Client: My target is a DCL family protein from Hyphomicrobiales: MARRQDIVIGSEVFTTQAEARARFRSILYKYRLGETIDAADAQFMTLALQRHPEAATKIGSGIQSFQVRAADFGTRCFWVNRVDGTSEKFSFNACYKPASNK

The starting design is an 80-residue minibinder: NFFNYNFAGDPEEAFREIMREARRFRRLLREGRLEGLREEARELGRKANALFRVVVRLNLSAQMIEELDELKEELHGFLN

Folding the sequences together gives this model.
Amino acid sequence: MARRQDIVIGSEVFTTQAEARARFRSILYKYRLGETIDAADAQFMTLALQRHPEAATKIGSGIQSFQVRAADFGTRCFWVNRVDGTSEKFSFNACYKPASNK
Amino acid sequence: NFFNYNFAGDPEEAFREIMREARRFRRLLREGRLEGLREEARELGRKANALFRVVVRLNLSAQMIEELDELKEELHGFLN
Repeated sequence: MARRQDIVIGSEVFTTQAEARARFRSILYKYRLGETIDAADAQFMTLALQRHPEAATKIGSGIQSFQVRAADFGTRCFWVNRVDGTSEKFSFNACYKPASNK
Repeated sequence: NFFNYNFAGDPEEAFREIMREARRFRRLLREGRLEGLREEARELGRKANALFRVVVRLNLSAQMIEELDELKEELHGFLN
């Protein structure tokens, strides 16, 4: 197995970006638009969001829950609902791709 | 200018045009030429979505649906 760069999110290990993407999409399409993500998936998403290049900005006051809502261009998107009542959209692709442009 | 998304007349030509714009966007991003690139991404994403809705509604091409959806996700990812 190439040790190139496994993607590790919590206890889950993905050997390719395609595997990680499929995992996020399985969660994204599990819910109807407007639905809050269940506790098990939210645990995964909490760990995943820490990997986002703008994690601090997206998390803001703290993570209360996650929701699936429409976003730019009619895409389905994860939204973090913050403890202060605000919300913000974020791309799950940024959660598994390397931050190589730094 | 005003955006005129009349894709029903020639959706294949519109698709080729959008994909040319996508290649330009990717080139500018790769070259680090970011001035105005976020606004270009928003516009290209709006065009891609407009065509996507036409292609889906009229069931014109599974390939176009897939490529437009991937482009929309790519642009959304750049912006968010």

How does it sit?

Consultant: Every structure and binding effect here is computed, not measured. The binder's second and third helices gather around F73, on a target loop. Binder N49 and K72 touch it and hydrogen-bond to its backbone, while L75 and L79 supply hydrophobic contact. Binder E73 forms salt bridges with target R21 and R25, and binder H76 and terminal N80 extend the interface toward target C77 and F90.

Client: What happens with G45A in helix 2 and K72R in helix 3?

Consultant: G45 grazes target F73, and K72 contacts target F73 and T75. The variant ranks far worse than its parent, the best design so far. The binder sits differently, and neither new residue holds a contact. Either replacement could be responsible.

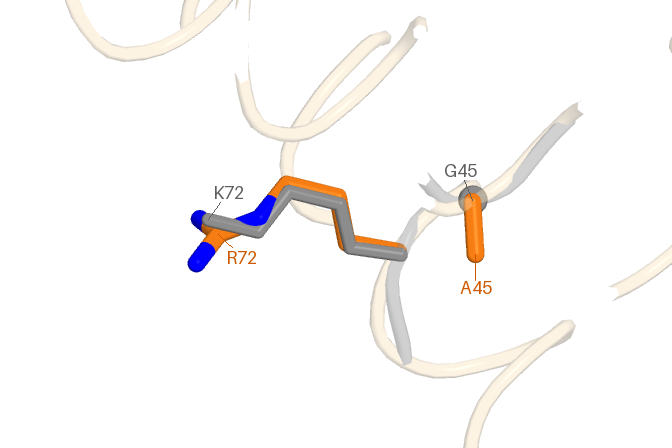
K72R and G45A, with old side chains gray, new ones orange and target residues, in views that include them, blue. Here and below, any dashes link polar atoms that lie close in one sampled model; the text follows the consensus of the predictions, so the two can differ.

Client: And H76R alone, in helix 3?

Consultant: H76 lies against target D72, C77 and S91. This variant is predicted to bind much more weakly. The pose changes and the arginine finds no stable partner, suggesting this parent cannot hold the longer side chain in place.

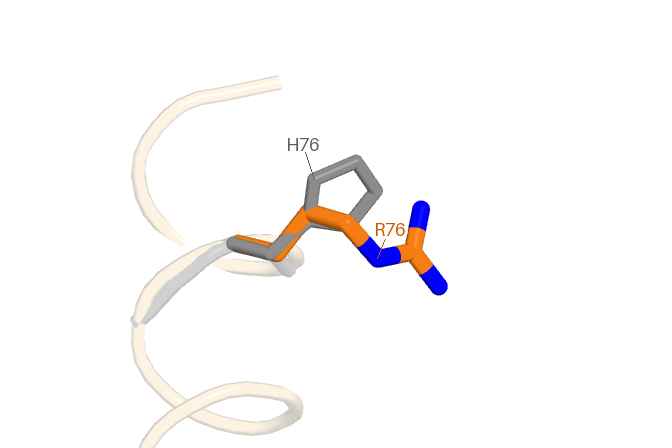
The binder's H76R replacement.

Client: What about H76M with L79Q?

Consultant: These replace the same histidine and a helix 3 leucine touching target F73. The modelled interaction gets far weaker. Both positions disengage as the binder shifts. Polar glutamine may suit the aromatic ring poorly, though methionine could also contribute.

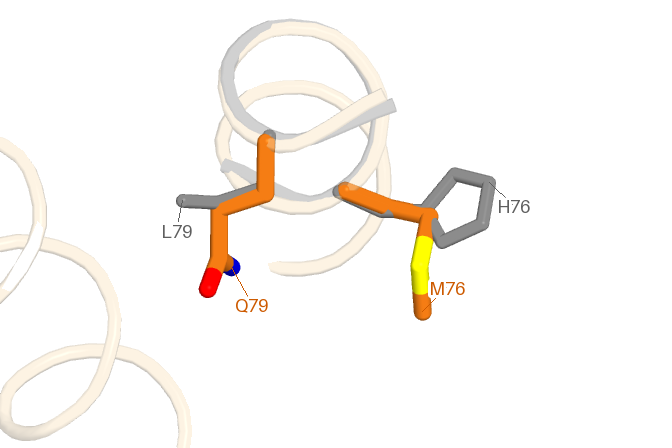
H76M and L79Q on the binder.

Client: Suppose G45D comes with L75R?

Consultant: G45 skims target F73, while L75, in helix 3, rests against it. The pair scores below the parent. The binder relocates, with neither new residue engaged, perhaps because burying charges beside the ring is costly.

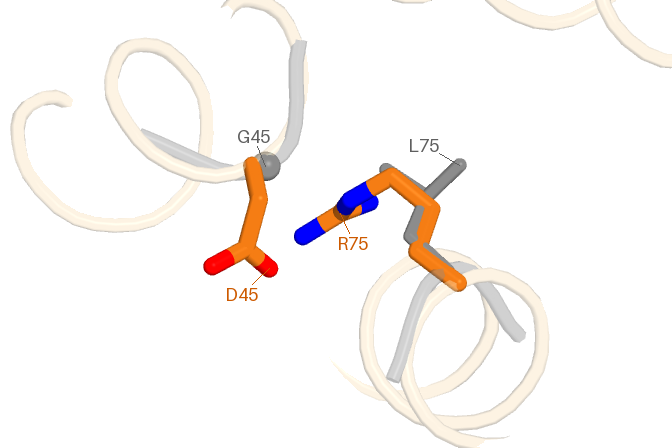
A close view of L75R and G45D.

Client: How do K72Y and L75I fare?

Consultant: Both original residues touch target F73, and the lysine also bonds to its backbone. The predicted loss is large. No reliable pose emerges, so I can only suspect that tyrosine misses that bond or that beta-branched isoleucine fits badly.

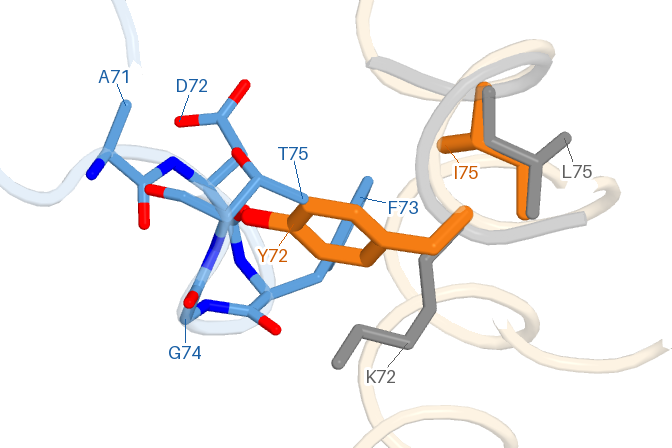
K72Y and L75I overlaid on the parent's pose, with target A71 through T75.

Client: And L75Q by itself?

Consultant: That isolates one leucine's contact with target F73. It ranks far worse. Glutamine makes no lasting contact in the altered pose, which suggests the ring needs a hydrophobic neighbour here.

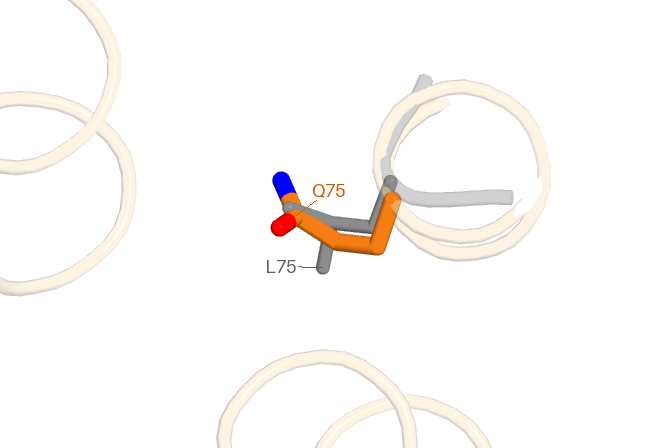
The binder's L75Q replacement.

Client: What does G77D do in helix 3?

Consultant: G77 only brushes target S91. The variant is predicted to bind more tightly and becomes the parent. D77 touches and hydrogen-bonds to target S91 and N93, and binder E73 gains a bond to N93 too. The short carboxylate probably reaches polar partners that glycine, lacking a side chain, leaves unused.

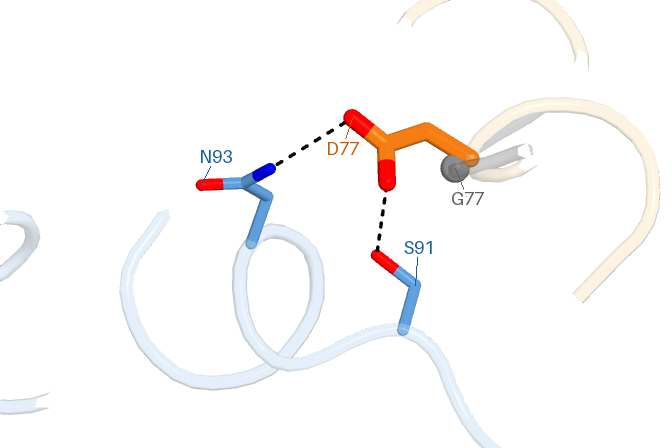
G77D with target S91 and N93.

Client: What about N49R, in helix 2?

Consultant: In this parent, N49 leans on target F73. The replacement scores far below it. The binder adopts another pose, leaving arginine without a steady contact. A long, charged chain seems ill suited to this spot.

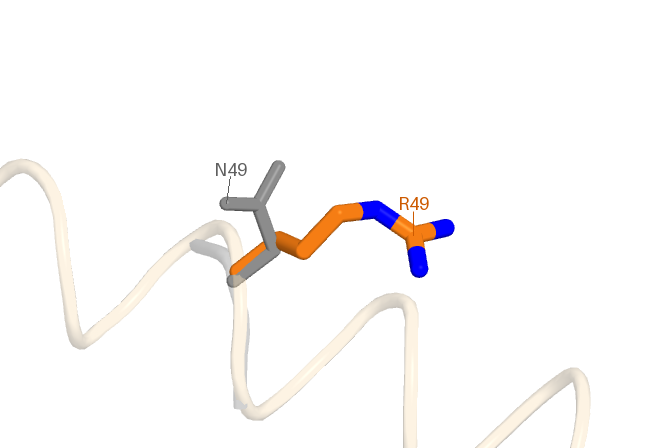
A close view of N49R.

Client: And H76R, now with D77 present?

Consultant: Here H76 touches target D72, T75, C77 and S91. The ranking is essentially unchanged, so the parent keeps histidine. Arginine contacts target A71, D72 and C77 and bonds to the backbone of the target's own R76, while binder E73 loses its bond to target N93. These changes may cancel. Given the same replacement's earlier result, D77 apparently anchors the binder enough to tolerate it.

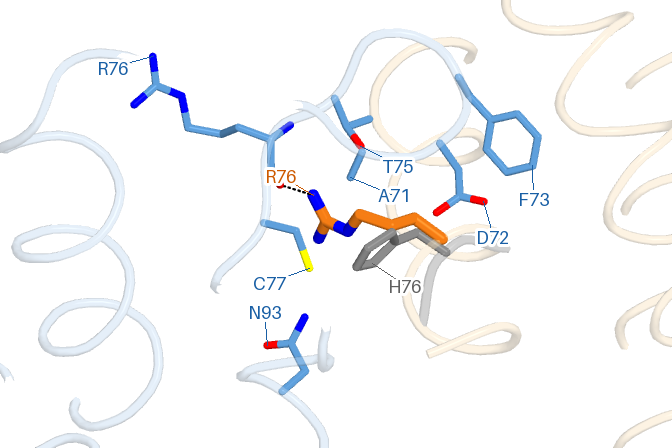
H76R among target residues including A71, D72, R76 and C77.

Client: What if E13R, N49Y, K72R and H76R come together?

Consultant: E13, in helix 1, has no stable target contact. N49 and K72 meet target F73, and H76 covers the patch around target D72. The modelled interaction gets stronger, and all four carry forward.

R13 stays unengaged. Y49 touches target F73 and G74, R72 hydrogen-bonds to both their backbones, and binder R76 bonds to target R76's backbone. Binder E73 trades its bond with target N93 for a salt bridge with target R25, while binder N80 loses a backbone bond to target S91. Tyrosine's broad ring and arginine's multiple donors plausibly grip the loop better, but no single replacement can take the credit.

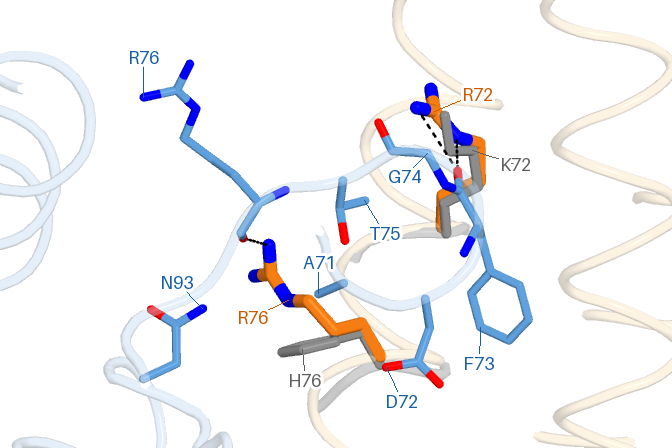
H76R and K72R with target residues including D72, F73, G74 and R76.

Client: How about L29K in helix 1 and R46E in helix 2?

Consultant: L29 has no steady partner on the target, and R46 hardly reaches target F73. This is a predicted gain, and both join the parent. K29 grazes target N101 and K102, while E46 settles against F73. Binder R76 adds contact with target C77, and binder N80 regains its backbone bond to target S91. Glutamate may simply fit better beside the ring, though its effect is not isolated.

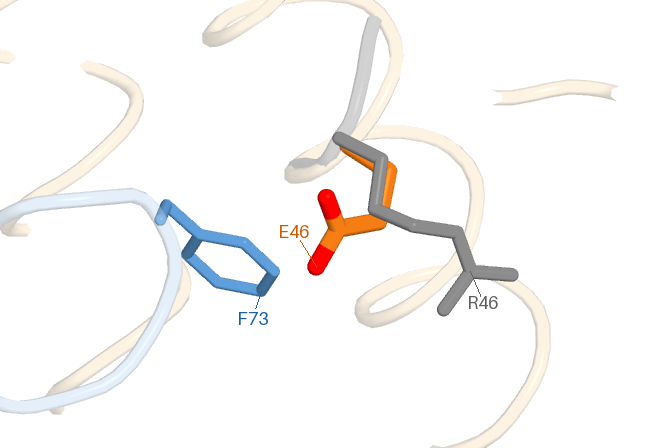
R46E beside target F73.

Client: What comes of G45Y, Y49R, N59S and R76E?

Consultant: G45 and Y49 border target F73, N59 is in a loop with no lasting target contact, and binder R76 meets target A71, D72, R76 and C77. The variant ranks far worse. Without a dependable pose, contacts cannot explain why. Crowding at position 45, losing the ring at 49 and repulsion from target D72 are all candidates.

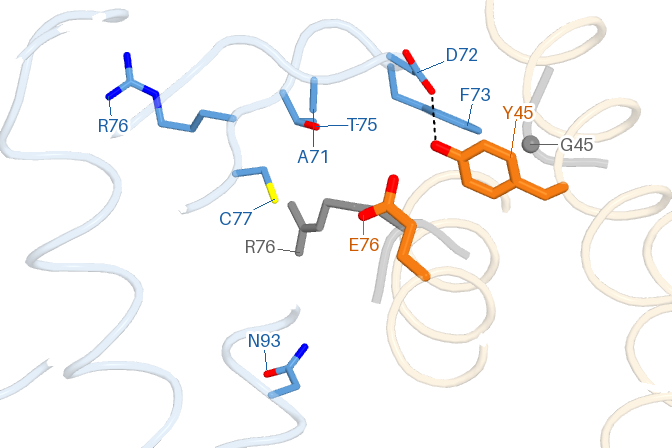
R76E and G45Y with target residues including D72, F73 and R76.

Client: And R72P?

Consultant: R72 bonds to the backbones of target F73 and G74. With proline, the design is predicted to bind far more weakly. Its placement is uncertain, but proline cannot donate those bonds and probably distorts helix 3.

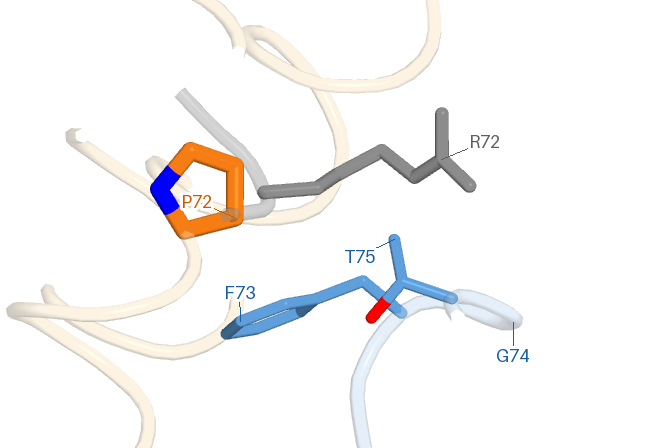
R72P with target F73, G74 and T75.

Client: Suppose E46R and D77G restore two starting residues?

Consultant: E46 touches target F73, and D77 bonds to target S91 and N93. The variant scores far below the parent. R46 and G77 make only glancing contacts, and binder R76 leaves target D72 while gaining a bond to target T75. Losing aspartate's bonds likely matters, given its earlier effect alone, although E46R may contribute.

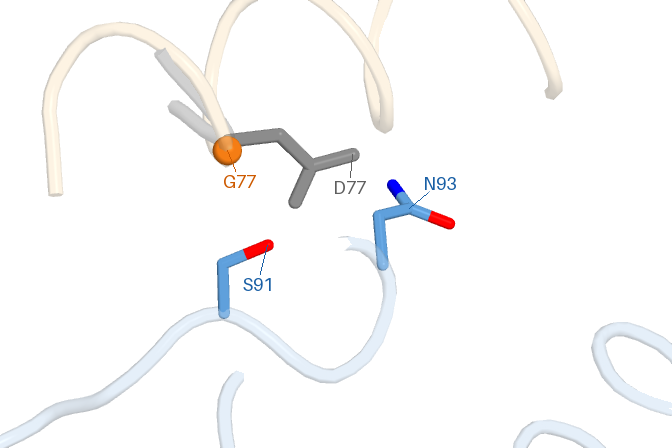
D77G with target S91 and N93.

Client: What about E46R, R76E, D77A and N80Q?

Consultant: The first three hold the contacts just described. Terminal N80 bonds through its backbone to target H52, K58 and S91, also bonds to target D72, and touches target K89 and F90. The modelled interaction gets much weaker. R46 and A77 scarcely reach the target, and Q80 keeps its packing but bonds only to H52. E76 bonds to target T75 and D72's backbone, yet sits near D72's negative charge. Repulsion and lost bonds probably add up.

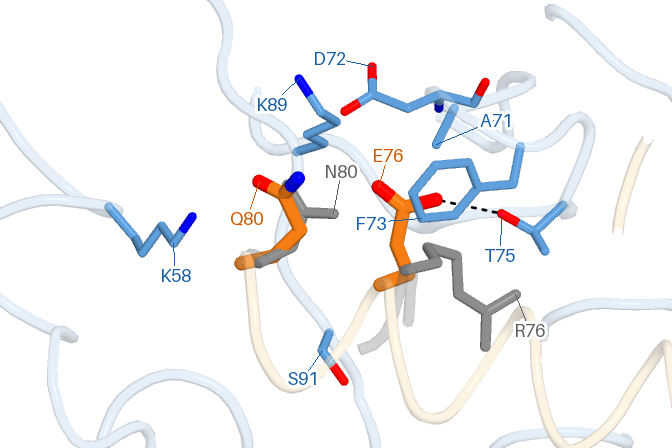
N80Q and R76E with target residues including K58, D72, T75 and K89.

Client: And R72K with D77G?

Consultant: R72 holds the backbone of target F73 and G74, and D77 holds target S91 and N93. The result is a large predicted loss. There is no trustworthy pose to inspect, but weakening two hydrogen-bonding anchors together is a plausible cause.

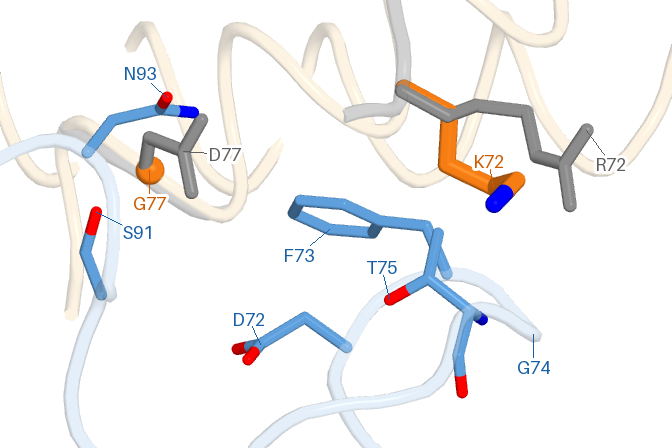
R72K and D77G overlaid on the parent's pose, with target residues including F73, G74, S91 and N93.

Client: How does G45Y do with N80Y?

Consultant: G45 lies at the edge of target F73, and N80 makes that terminal network of bonds. This variant ranks far worse and cannot be placed reliably. Either bulky ring might crowd the interface.

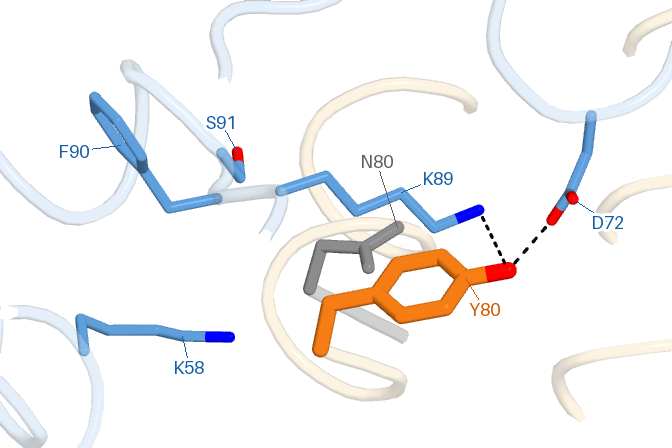
N80Y with target K58, D72, K89, F90 and S91.

Client: Which design is best overall?

Consultant: The one carrying E13R, L29K, R46E, N49Y, K72R, H76R and G77D. It ranks far better than the start, with a confidently predicted interface.

Its sequence is: NFFNYNFAGDPERAFREIMREARRFRRLKREGRLEGLREEARELGEKAYALFRVVVRLNLSAQMIEELDELREELRDFLN

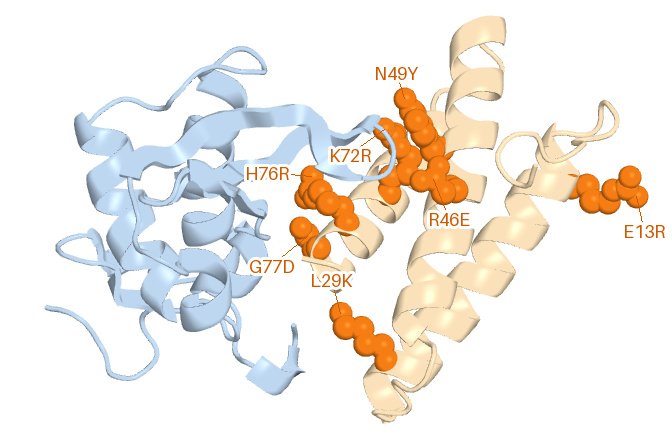
The final complex, with the target pale blue, the binder pale orange and side chains that differ from the start as orange spheres.

Client: So what does this target want from a binder?

Consultant: The predictions favor surrounding target F73 with hydrophobic L75 and L79, aromatic Y49 and the side chain of E46, while binder arginines 72 and 76 donate hydrogen bonds to the target's backbone. They also favor a short acceptor, aspartate, at 77 for target S91 and N93, an acid at binder position 73 for target R25, and a terminal asparagine. L75 and D77 have the clearest individual support, while the other preferences rest mainly on contacts and combined replacements.

They disfavor polar or charged replacements for the leucines, arginine at 49, proline at 72 and removing D77. Glutamate at 76 and any replacement of G45 or N80 also look risky, though these appear only alongside other changes.